Side-chain swaps in a minibinder against an HTH hxlR-type protein

A surface that mixes charged and nonpolar groups poses a chemical problem: a binder must cover the nonpolar parts while compensating any polar group that it takes out of water. The site considered here, on an HTH hxlR-type domain-containing protein from Actinomycetes, was of this kind, with arginine-rich helices beside strands and a proline-rich loop.

Target sequence: MSDDERELREPVRRAYEVCPVEVSIAVLGGSWKMTIVKNLLDGTMRYGELCRAVGPVTPRVLTRQLRELECDGIVRRTSYPEVPPKVEYSLTDQGRALAPFVSALNDWGKRYADEVIRPSMSTQTGERPT

Starting minibinder, 92 residues: PSEAERILQEKTDSLIDIILALISAVDKDDAEAAKEYLRYMRDFLEANPEISFERAYQIIGEFGEAEKVMNYLERNVKSDDAEMLLGAYRRN

Computed backbone of the complex, before any changes:
């Protein structure tokens, strides 16, 4: 593709017209994207490793999410053509800057699970966890 | 999982990497790179006879890329290696 074909994805372009929070949602809010980023914070991974680490994701969905993260400048795909072909995924500097955000999301998710999800699953009396 | 299952998984990961490189070459309209990655795939499958060209075709299909890749190879890549993969496609 030419350089002119490296356009902002339409949801990102629209979010920019709204506010920075909407930009974050457009870039990071897709299925599995923050899970992908979380795993890549631990280091570079091959596709099969990443697919297993993310869990119940299909290859078609994972590939689409990775392409969007690459287009949005969060993930780097590296191909090694001088050796037997090897393809790796890693975070860009922009992607690595998400580490504090990933931590905060994880902490919030834990609290939500403890306060909302687990009580809904654990007891009919509504007794507060001790 | 058995030792055999673990070994097959590691081999499948290597095949996946070759396939990703092939798809990238097709996306870039790089027929010479595509030909080279097909040669790597043939060499890999010859070293690993429990995995067929048909399995490679199926994996390409799991990425949703089968039609694009096969149409490209049919039009732009003339090699014995391409015909082996196209044979698997035509049988399915």
């Amino acid at each position: 593709m030419s350089d002119d074909e490296r356009e902002l994805r339409e949801p990102v372009r629209r979010a920019y017209e709204v506010c920075p929070v909407e930009v974050s949602i457009a870039v990071l809010g897709g299925s599995w994207k923050m899970t992908i980023v979380k795993n890549l914070l631990d280091g570079t991974m091959r596709y099969g490793e990443l697919c297993r680490a993310v869990g119940p994701v299909t290859p078609r969905v994972l590939t689409r999410q990775l392409r969007e993260l690459e287009c949005d400048g969060i993930v780097r795909r590296t191909s090694y053509p001088e050796v037997p072909p090897k393809v790796e995924y890693s975070l860009t500097d922009q992607g690595r800057a998400l580490a504090p955000f990933v931590s905060a999301l994880n902490d919030w998710g834990k609290r939500y699970a403890d306060e909302v999800i687990r009580p809904s699953m654990s007891t009919q009396t509504g007794e507060r966890p001790t | 999982p058995s030792e055999a299952e673990r070994i097959l998984q590691e081999k499948t990961d290597s095949l996946i990497d070759i396939i990703l490189a092939l798809i990238s070459a097709v996306d870039k309209d790089d027929a010479e790179a595509a030909k080279e990655y097909l040669r790597y795939m043939r060499d890999f499958l010859e070293a690993n006879p429990e995995i067929s060209f048909e399995r490679a075709y199926q994996i390409i299909g799991e990425f949703g890329e089968a039609e694009k890749v096969m149409n490209y190879l049919e039009r732009n890549v003339k090699s014995d290696d391409a015909e082996m993969l196209l044979g698997a496609y035509r049988r399915n």

All structures and binding outcomes described here were predicted by a model, and none was measured experimentally.

In the starting complex, the binder's first helix ran from target R52 past Y47 to P85. Its second helix also met P85, while its third and fourth faced target P59, T63 and R67. Each step made one swap in the binder and was compared with the baseline, meaning the best design up to that point.

Step 1 made the swap D17G in the first helix, where the aspartate formed a salt bridge with target R46 and lay against K86. Predicted binding worsened, and D17 was kept. The variant could not be placed reliably on the target, so its contacts were unknown. Loss of the charge pair was a plausible cause, perhaps compounded by the tendency of glycine to loosen a helix.

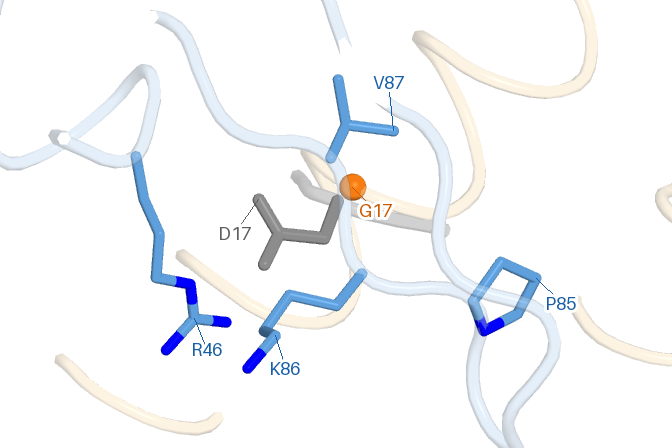
Binder swap D17G beside target R46, P85, K86 and V87, with the old side chain in gray, the new one in orange and target residues in blue. In every panel, a dashed line is a polar contact in that particular model; some don't hold up in repeat predictions, and the text doesn't count them.

Step 2 introduced Y40Q in the second helix, replacing a tyrosine that rested on target P85. The variant was predicted to be far better able to bind and became the baseline. The glutamine lay against target V83, and binder D17 gained contact with target V87, including a hydrogen bond to its backbone. A slimmer side chain may have let the target loop and the adjoining strand settle more closely against the binder.

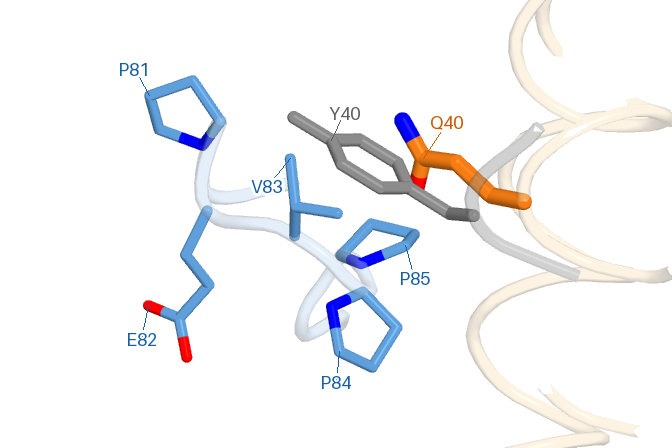
Binder swap Y40Q beside target residues P81 to P85.

Step 3 tested L20A in the first helix. The leucine touched target Y47 and V87, and its backbone formed a hydrogen bond with R77. In the prediction, the variant fell far short of the baseline and was set aside. No dependable arrangement of the complex emerged, but a methyl group was probably too small to cover this nonpolar patch.

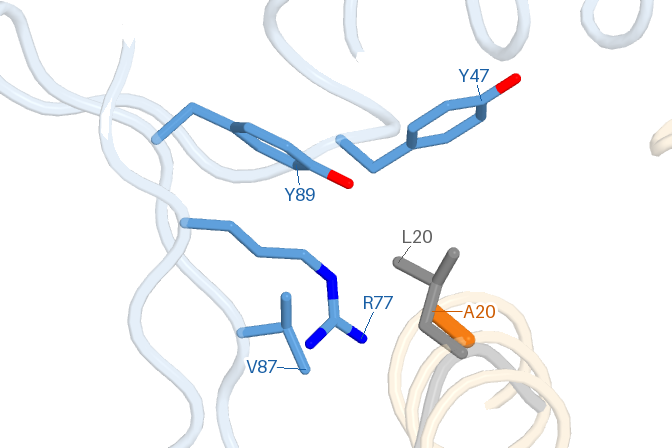
Binder swap L20A with target Y47, R77, V87 and Y89.

Step 4, L20Y, put an aromatic ring in place of the same leucine next to target Y47 and V87. Computed binding worsened sharply, and L20 stayed. The tyrosine kept both neighbors, reached target T63 and formed a hydrogen bond with Y89, while binder D17 lost its hold on target V87. The contacts did not settle the cause, although placing a hydroxyl in a largely nonpolar space may have cost more than its hydrogen bond returned.

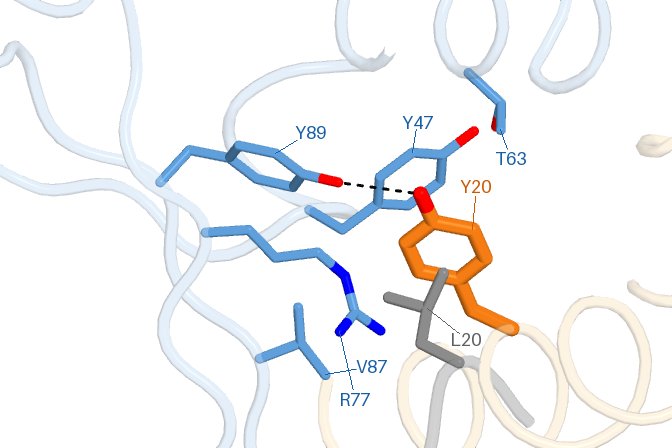
Binder swap L20Y with target Y47, T63, V87 and Y89.

Step 5 made the swap I51L in a binder loop that had no consistent contact with the target. The variant was expected to bind better and was carried forward with Y40Q. The leucine made no lasting contact either, so the interface did not explain the gain. An effect on the binder's own loop shape or internal packing was possible.

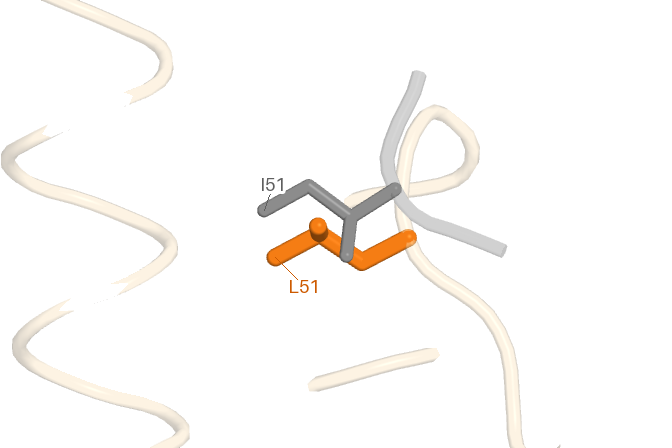
Binder swap I51L, with no target residue near enough to be drawn.

Step 6 introduced D13I in the first helix, where the aspartate paired with target R52. The variant underperformed the baseline by a wide predicted margin and was dropped. The isoleucine touched target C51 instead. Among other changes, binder E10 switched from target R46 to R52, and binder Q9 and D17 lost their packing against target R52 and K86, respectively. Removing one charge appeared to have disturbed a wider polar network.

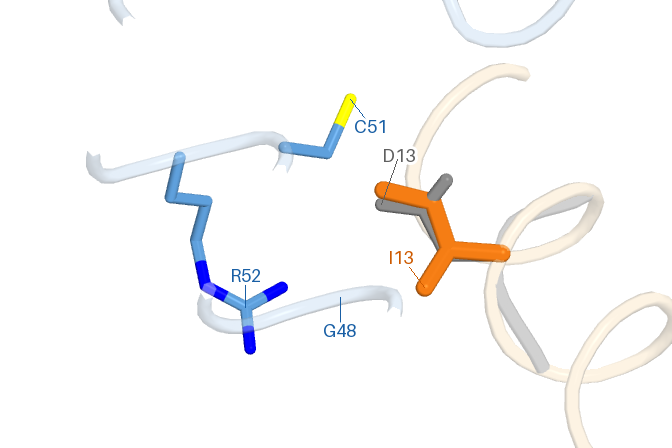
Binder swap D13I with target G48, C51 and R52, the earlier binder superimposed on the new pose.

Step 7 tested D17L at the aspartate that now engaged target R46, K86 and V87. Modelled binding deteriorated greatly, and the swap was rejected. The leucine lay against target Y47 and V87, and the binder shifted, losing the salt bridges from its E10 and D13 and bringing its D27 near the like-charged target E70. The aspartate probably helped to fix the position of the helix through polar contacts that leucine could not make.

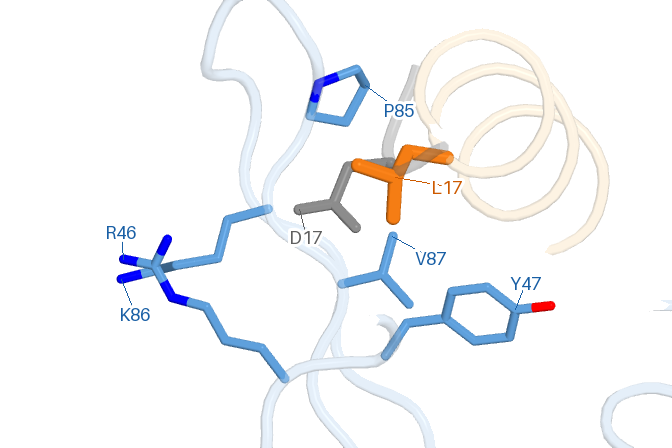
Binder swap D17L with target R46, Y47, K86 and V87.

Step 8 made the swap F63M in the third helix, where the phenylalanine touched target Y47 and P59. The variant was predicted to be much better able to bind, and F63M joined Y40Q and I51L in the baseline. The methionine kept the contact with target Y47 and met T63 in place of P59. Its flexible, unbranched chain may have followed this surface more closely than a rigid ring could.

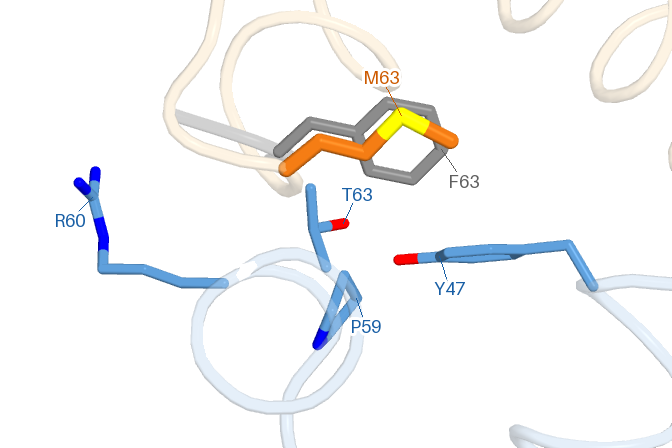
Binder swap F63M with target Y47, P59, R60 and T63.

Step 9, M63L, exchanged that methionine, which spanned target Y47 and T63, for a branched residue of similar size. Its computed standing was below the baseline, so M63 remained. The leucine touched only target Y47, and a new hydrogen bond from binder S14 to target R46 did not compensate. Reach and shape seemed to matter here in addition to nonpolar character.

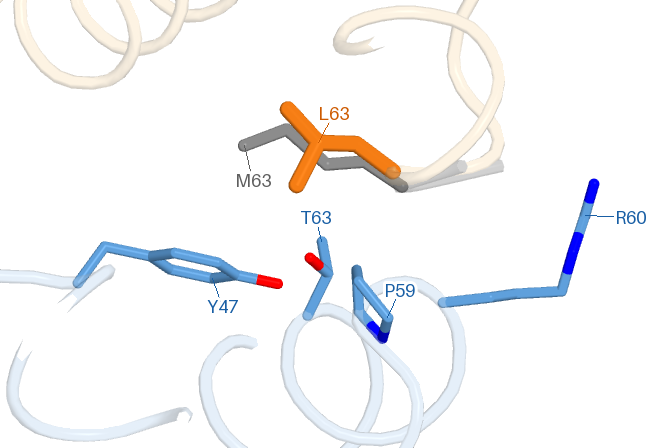
Binder swap M63L with target Y47, P59, R60 and T63.

Step 10 introduced D27E, lengthening a first-helix acid that formed a salt bridge with target R67. Predicted binding held about level, and D27 was retained. The glutamate made the same bridge, suggesting that the flexible arginine could accommodate either length.

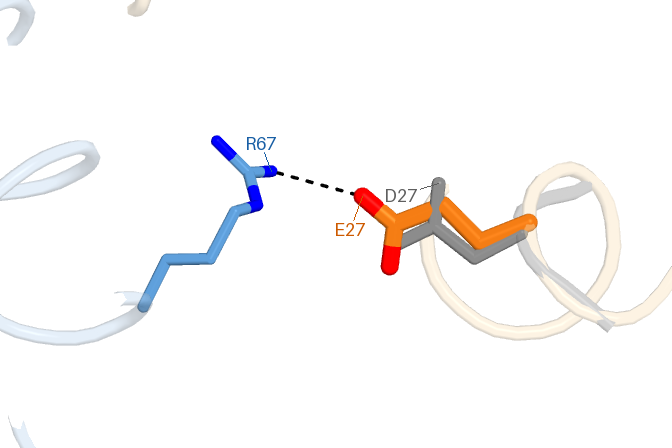
Binder swap D27E with target R67.

Step 11 tested D17Y, replacing the carboxylate that paired with target R46 and bonded to the V87 backbone. The variant was expected to be far less able to bind and was discarded. Its placement on the target was too uncertain for contacts to be assigned. A bulky, neutral ring was presumably a poor substitute for a compact acid beside target R46 and K86.

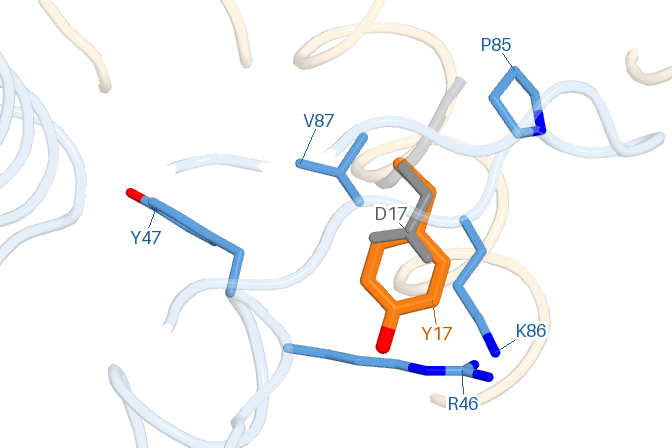
Binder swap D17Y with target R46, Y47, K86 and V87.

Step 12 made the swap L20W at the leucine lying against target Y47 and V87. The variant roughly matched the baseline in the prediction, and L20 was kept. The tryptophan touched target Y47, T63, R77 and V87, and binder D27 gained a salt bridge with target R77. Binder D17 lost its hydrogen bond to the target backbone, which the broader packing may have offset. Size alone was therefore unlikely to explain the L20Y result, although the two rings were tested on different baselines.

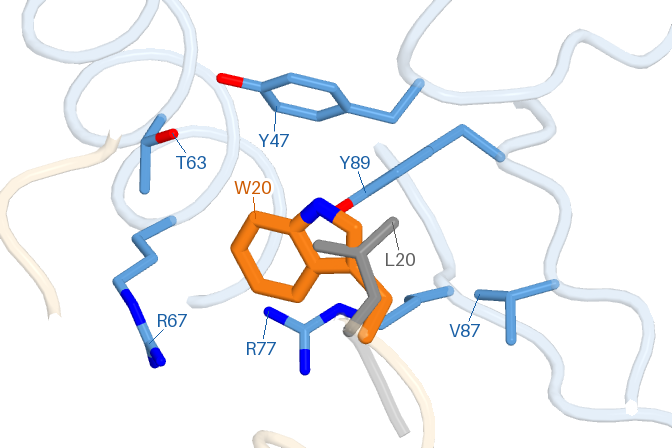
Binder swap L20W with target Y47, T63, R77 and V87.

Step 13, E10R, reversed the charge of a first-helix residue that formed a salt bridge with target R46. Computed binding was little changed, and E10 stayed. The arginine made no persistent contact with the target. It could probably turn toward solvent, leaving binder D17 to pair with target R46.

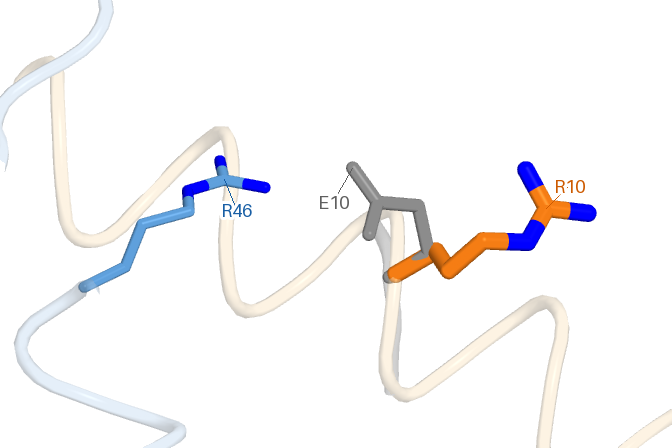
Binder swap E10R with target R46.

Step 14 introduced A21Q in the first helix, where the alanine touched target P85. The variant was predicted to be about as able to bind as the baseline and was not adopted. The glutamine formed hydrogen bonds with target R77 and S79 and lay against P85 and V87, while binder F44 reached target P84. The new bonds may only have repaid the cost of removing water from the polar groups.

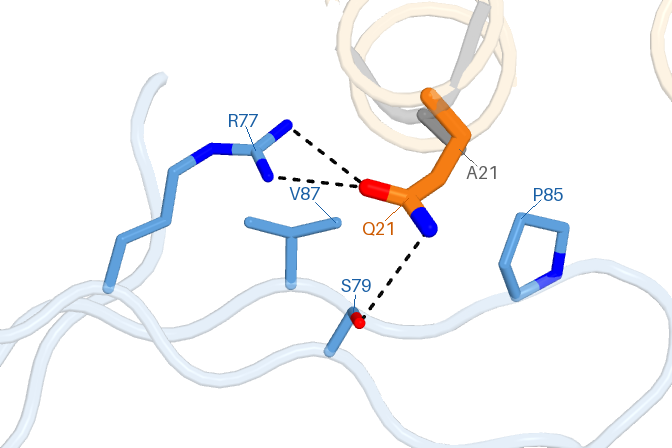
Binder swap A21Q with target R77, S79, P85 and V87.

Step 15 tested D17H at the aspartate held by target R46, K86 and V87. Its predicted standing was far below the baseline, and D17 again remained. The histidine touched target R46 and K86 and bonded to the backbone at P85 and V87, but neither it nor binder E10 formed a salt bridge with target R46. Since backbone hydrogen bonding survived, the negative charge and compact shape of aspartate were the likelier requirements.

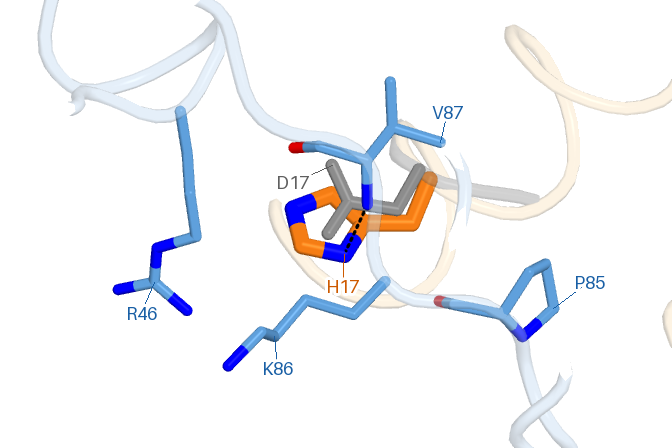
Binder swap D17H with target R46, P85, K86 and V87.

Step 16 made the swap A21Y, putting a ring where a methyl group had met target P85. Modelled binding worsened, and the alanine was kept. The tyrosine touched target S79, P85 and V87 and bonded to the Y80 backbone. Binder F44 gained contact with target P84, whereas binder Y37 and Q40 parted from target P85 and V83. The large, rigid ring may have crowded the loop.

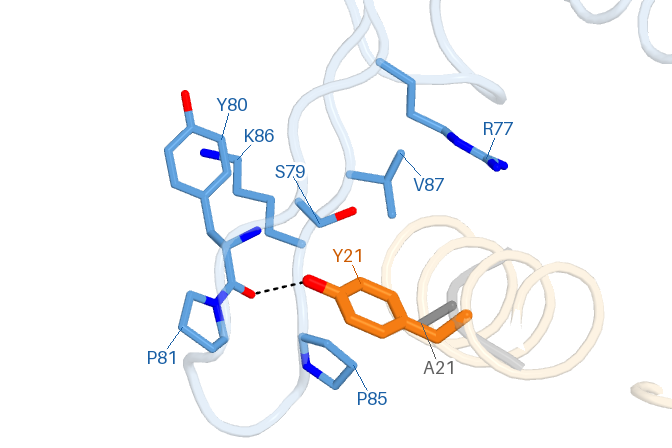
Binder swap A21Y with target S79, Y80, P85 and V87.

Step 17, A21L, replaced the same alanine beside target P85 with a medium-sized aliphatic residue. The variant was expected to bind about equally well, and the baseline was unchanged. The leucine touched target P85 and V87, and binder F44 met target P84, while binder I18, Y37 and Q40 lost contacts with the loop. Because the Y37 and Q40 losses were tolerated here, they could not alone account for the tyrosine result, leaving ring bulk as a plausible cause.

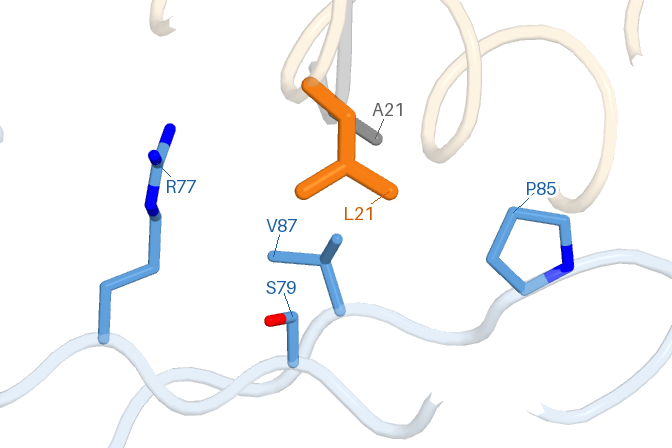
Binder swap A21L with target R77, S79, P85 and V87.

Step 18 introduced E10V, exchanging the glutamate paired with target R46 for a small nonpolar residue. In the prediction it stood about level with the baseline, and E10 was retained. The valine had no regular partner on the target. Together with E10R, this suggested that the salt bridge from position 10 contributed little.

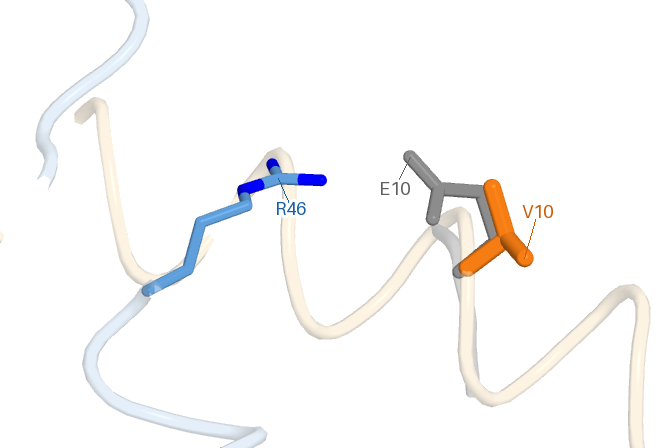
Binder swap E10V with target R46.

Step 19 tested D27L, removing an acid that paired with target R67. Predicted binding held roughly steady, and D27 stayed. The leucine only grazed the arginine. Binder E65 also paired with target R67, which may have made the bridge from position 27 dispensable.

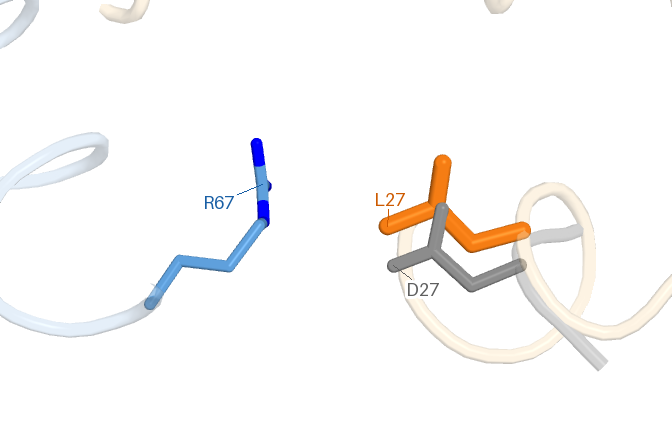
Binder swap D27L with target R67.

The best design overall was the baseline reached at step 8, carrying Y40Q, I51L and F63M. It was predicted to bind far better than the starting design, and its interface was modelled with confidence.

Final sequence: PSEAERILQEKTDSLIDIILALISAVDKDDAEAAKEYLRQMRDFLEANPELSFERAYQIIGEMGEAEKVMNYLERNVKSDDAEMLLGAYRRN

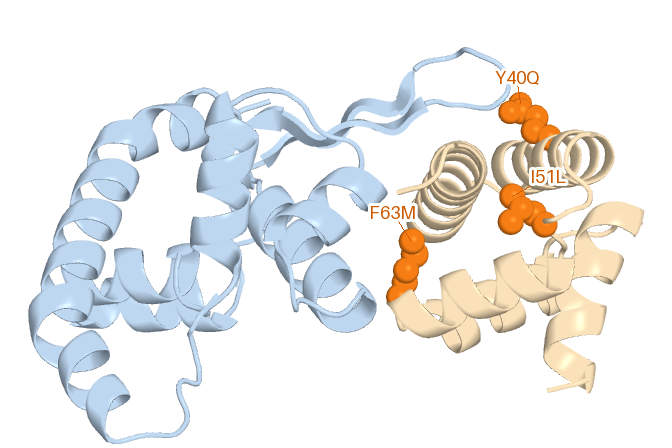
The whole final complex, with the target in pale blue, the binder in pale orange and the side chains changed by Y40Q, I51L and F63M as orange spheres.

Taken together, the predictions favored a binder whose first helix presented two acids alongside a nonpolar anchor. Binder D17 paired with target R46 and bonded to the V87 backbone, and all four replacements fared worse. Binder D13, facing target R52, also appeared important, although only one alternative was tried. Position 20 called for a substantial hydrophobic side chain against target Y47 and V87, with leucine and tryptophan serving about equally. Beyond that helix, the predictions preferred methionine at binder position 63 to span target Y47 and T63, glutamine over tyrosine at position 40 beside the proline-rich loop, and leucine at position 51 for reasons that the contacts did not reveal.

The predictions argued against removing the acids at binder positions 13 and 17, against alanine or tyrosine at 20, against tyrosine at 21, and against phenylalanine or leucine at 63. Positions 10 and 27 tolerated the loss of their salt bridges, and position 21 accepted glutamine or leucine without clear benefit. On this target, adding contacts did not by itself improve predicted binding, and the value of a salt bridge depended on where it sat.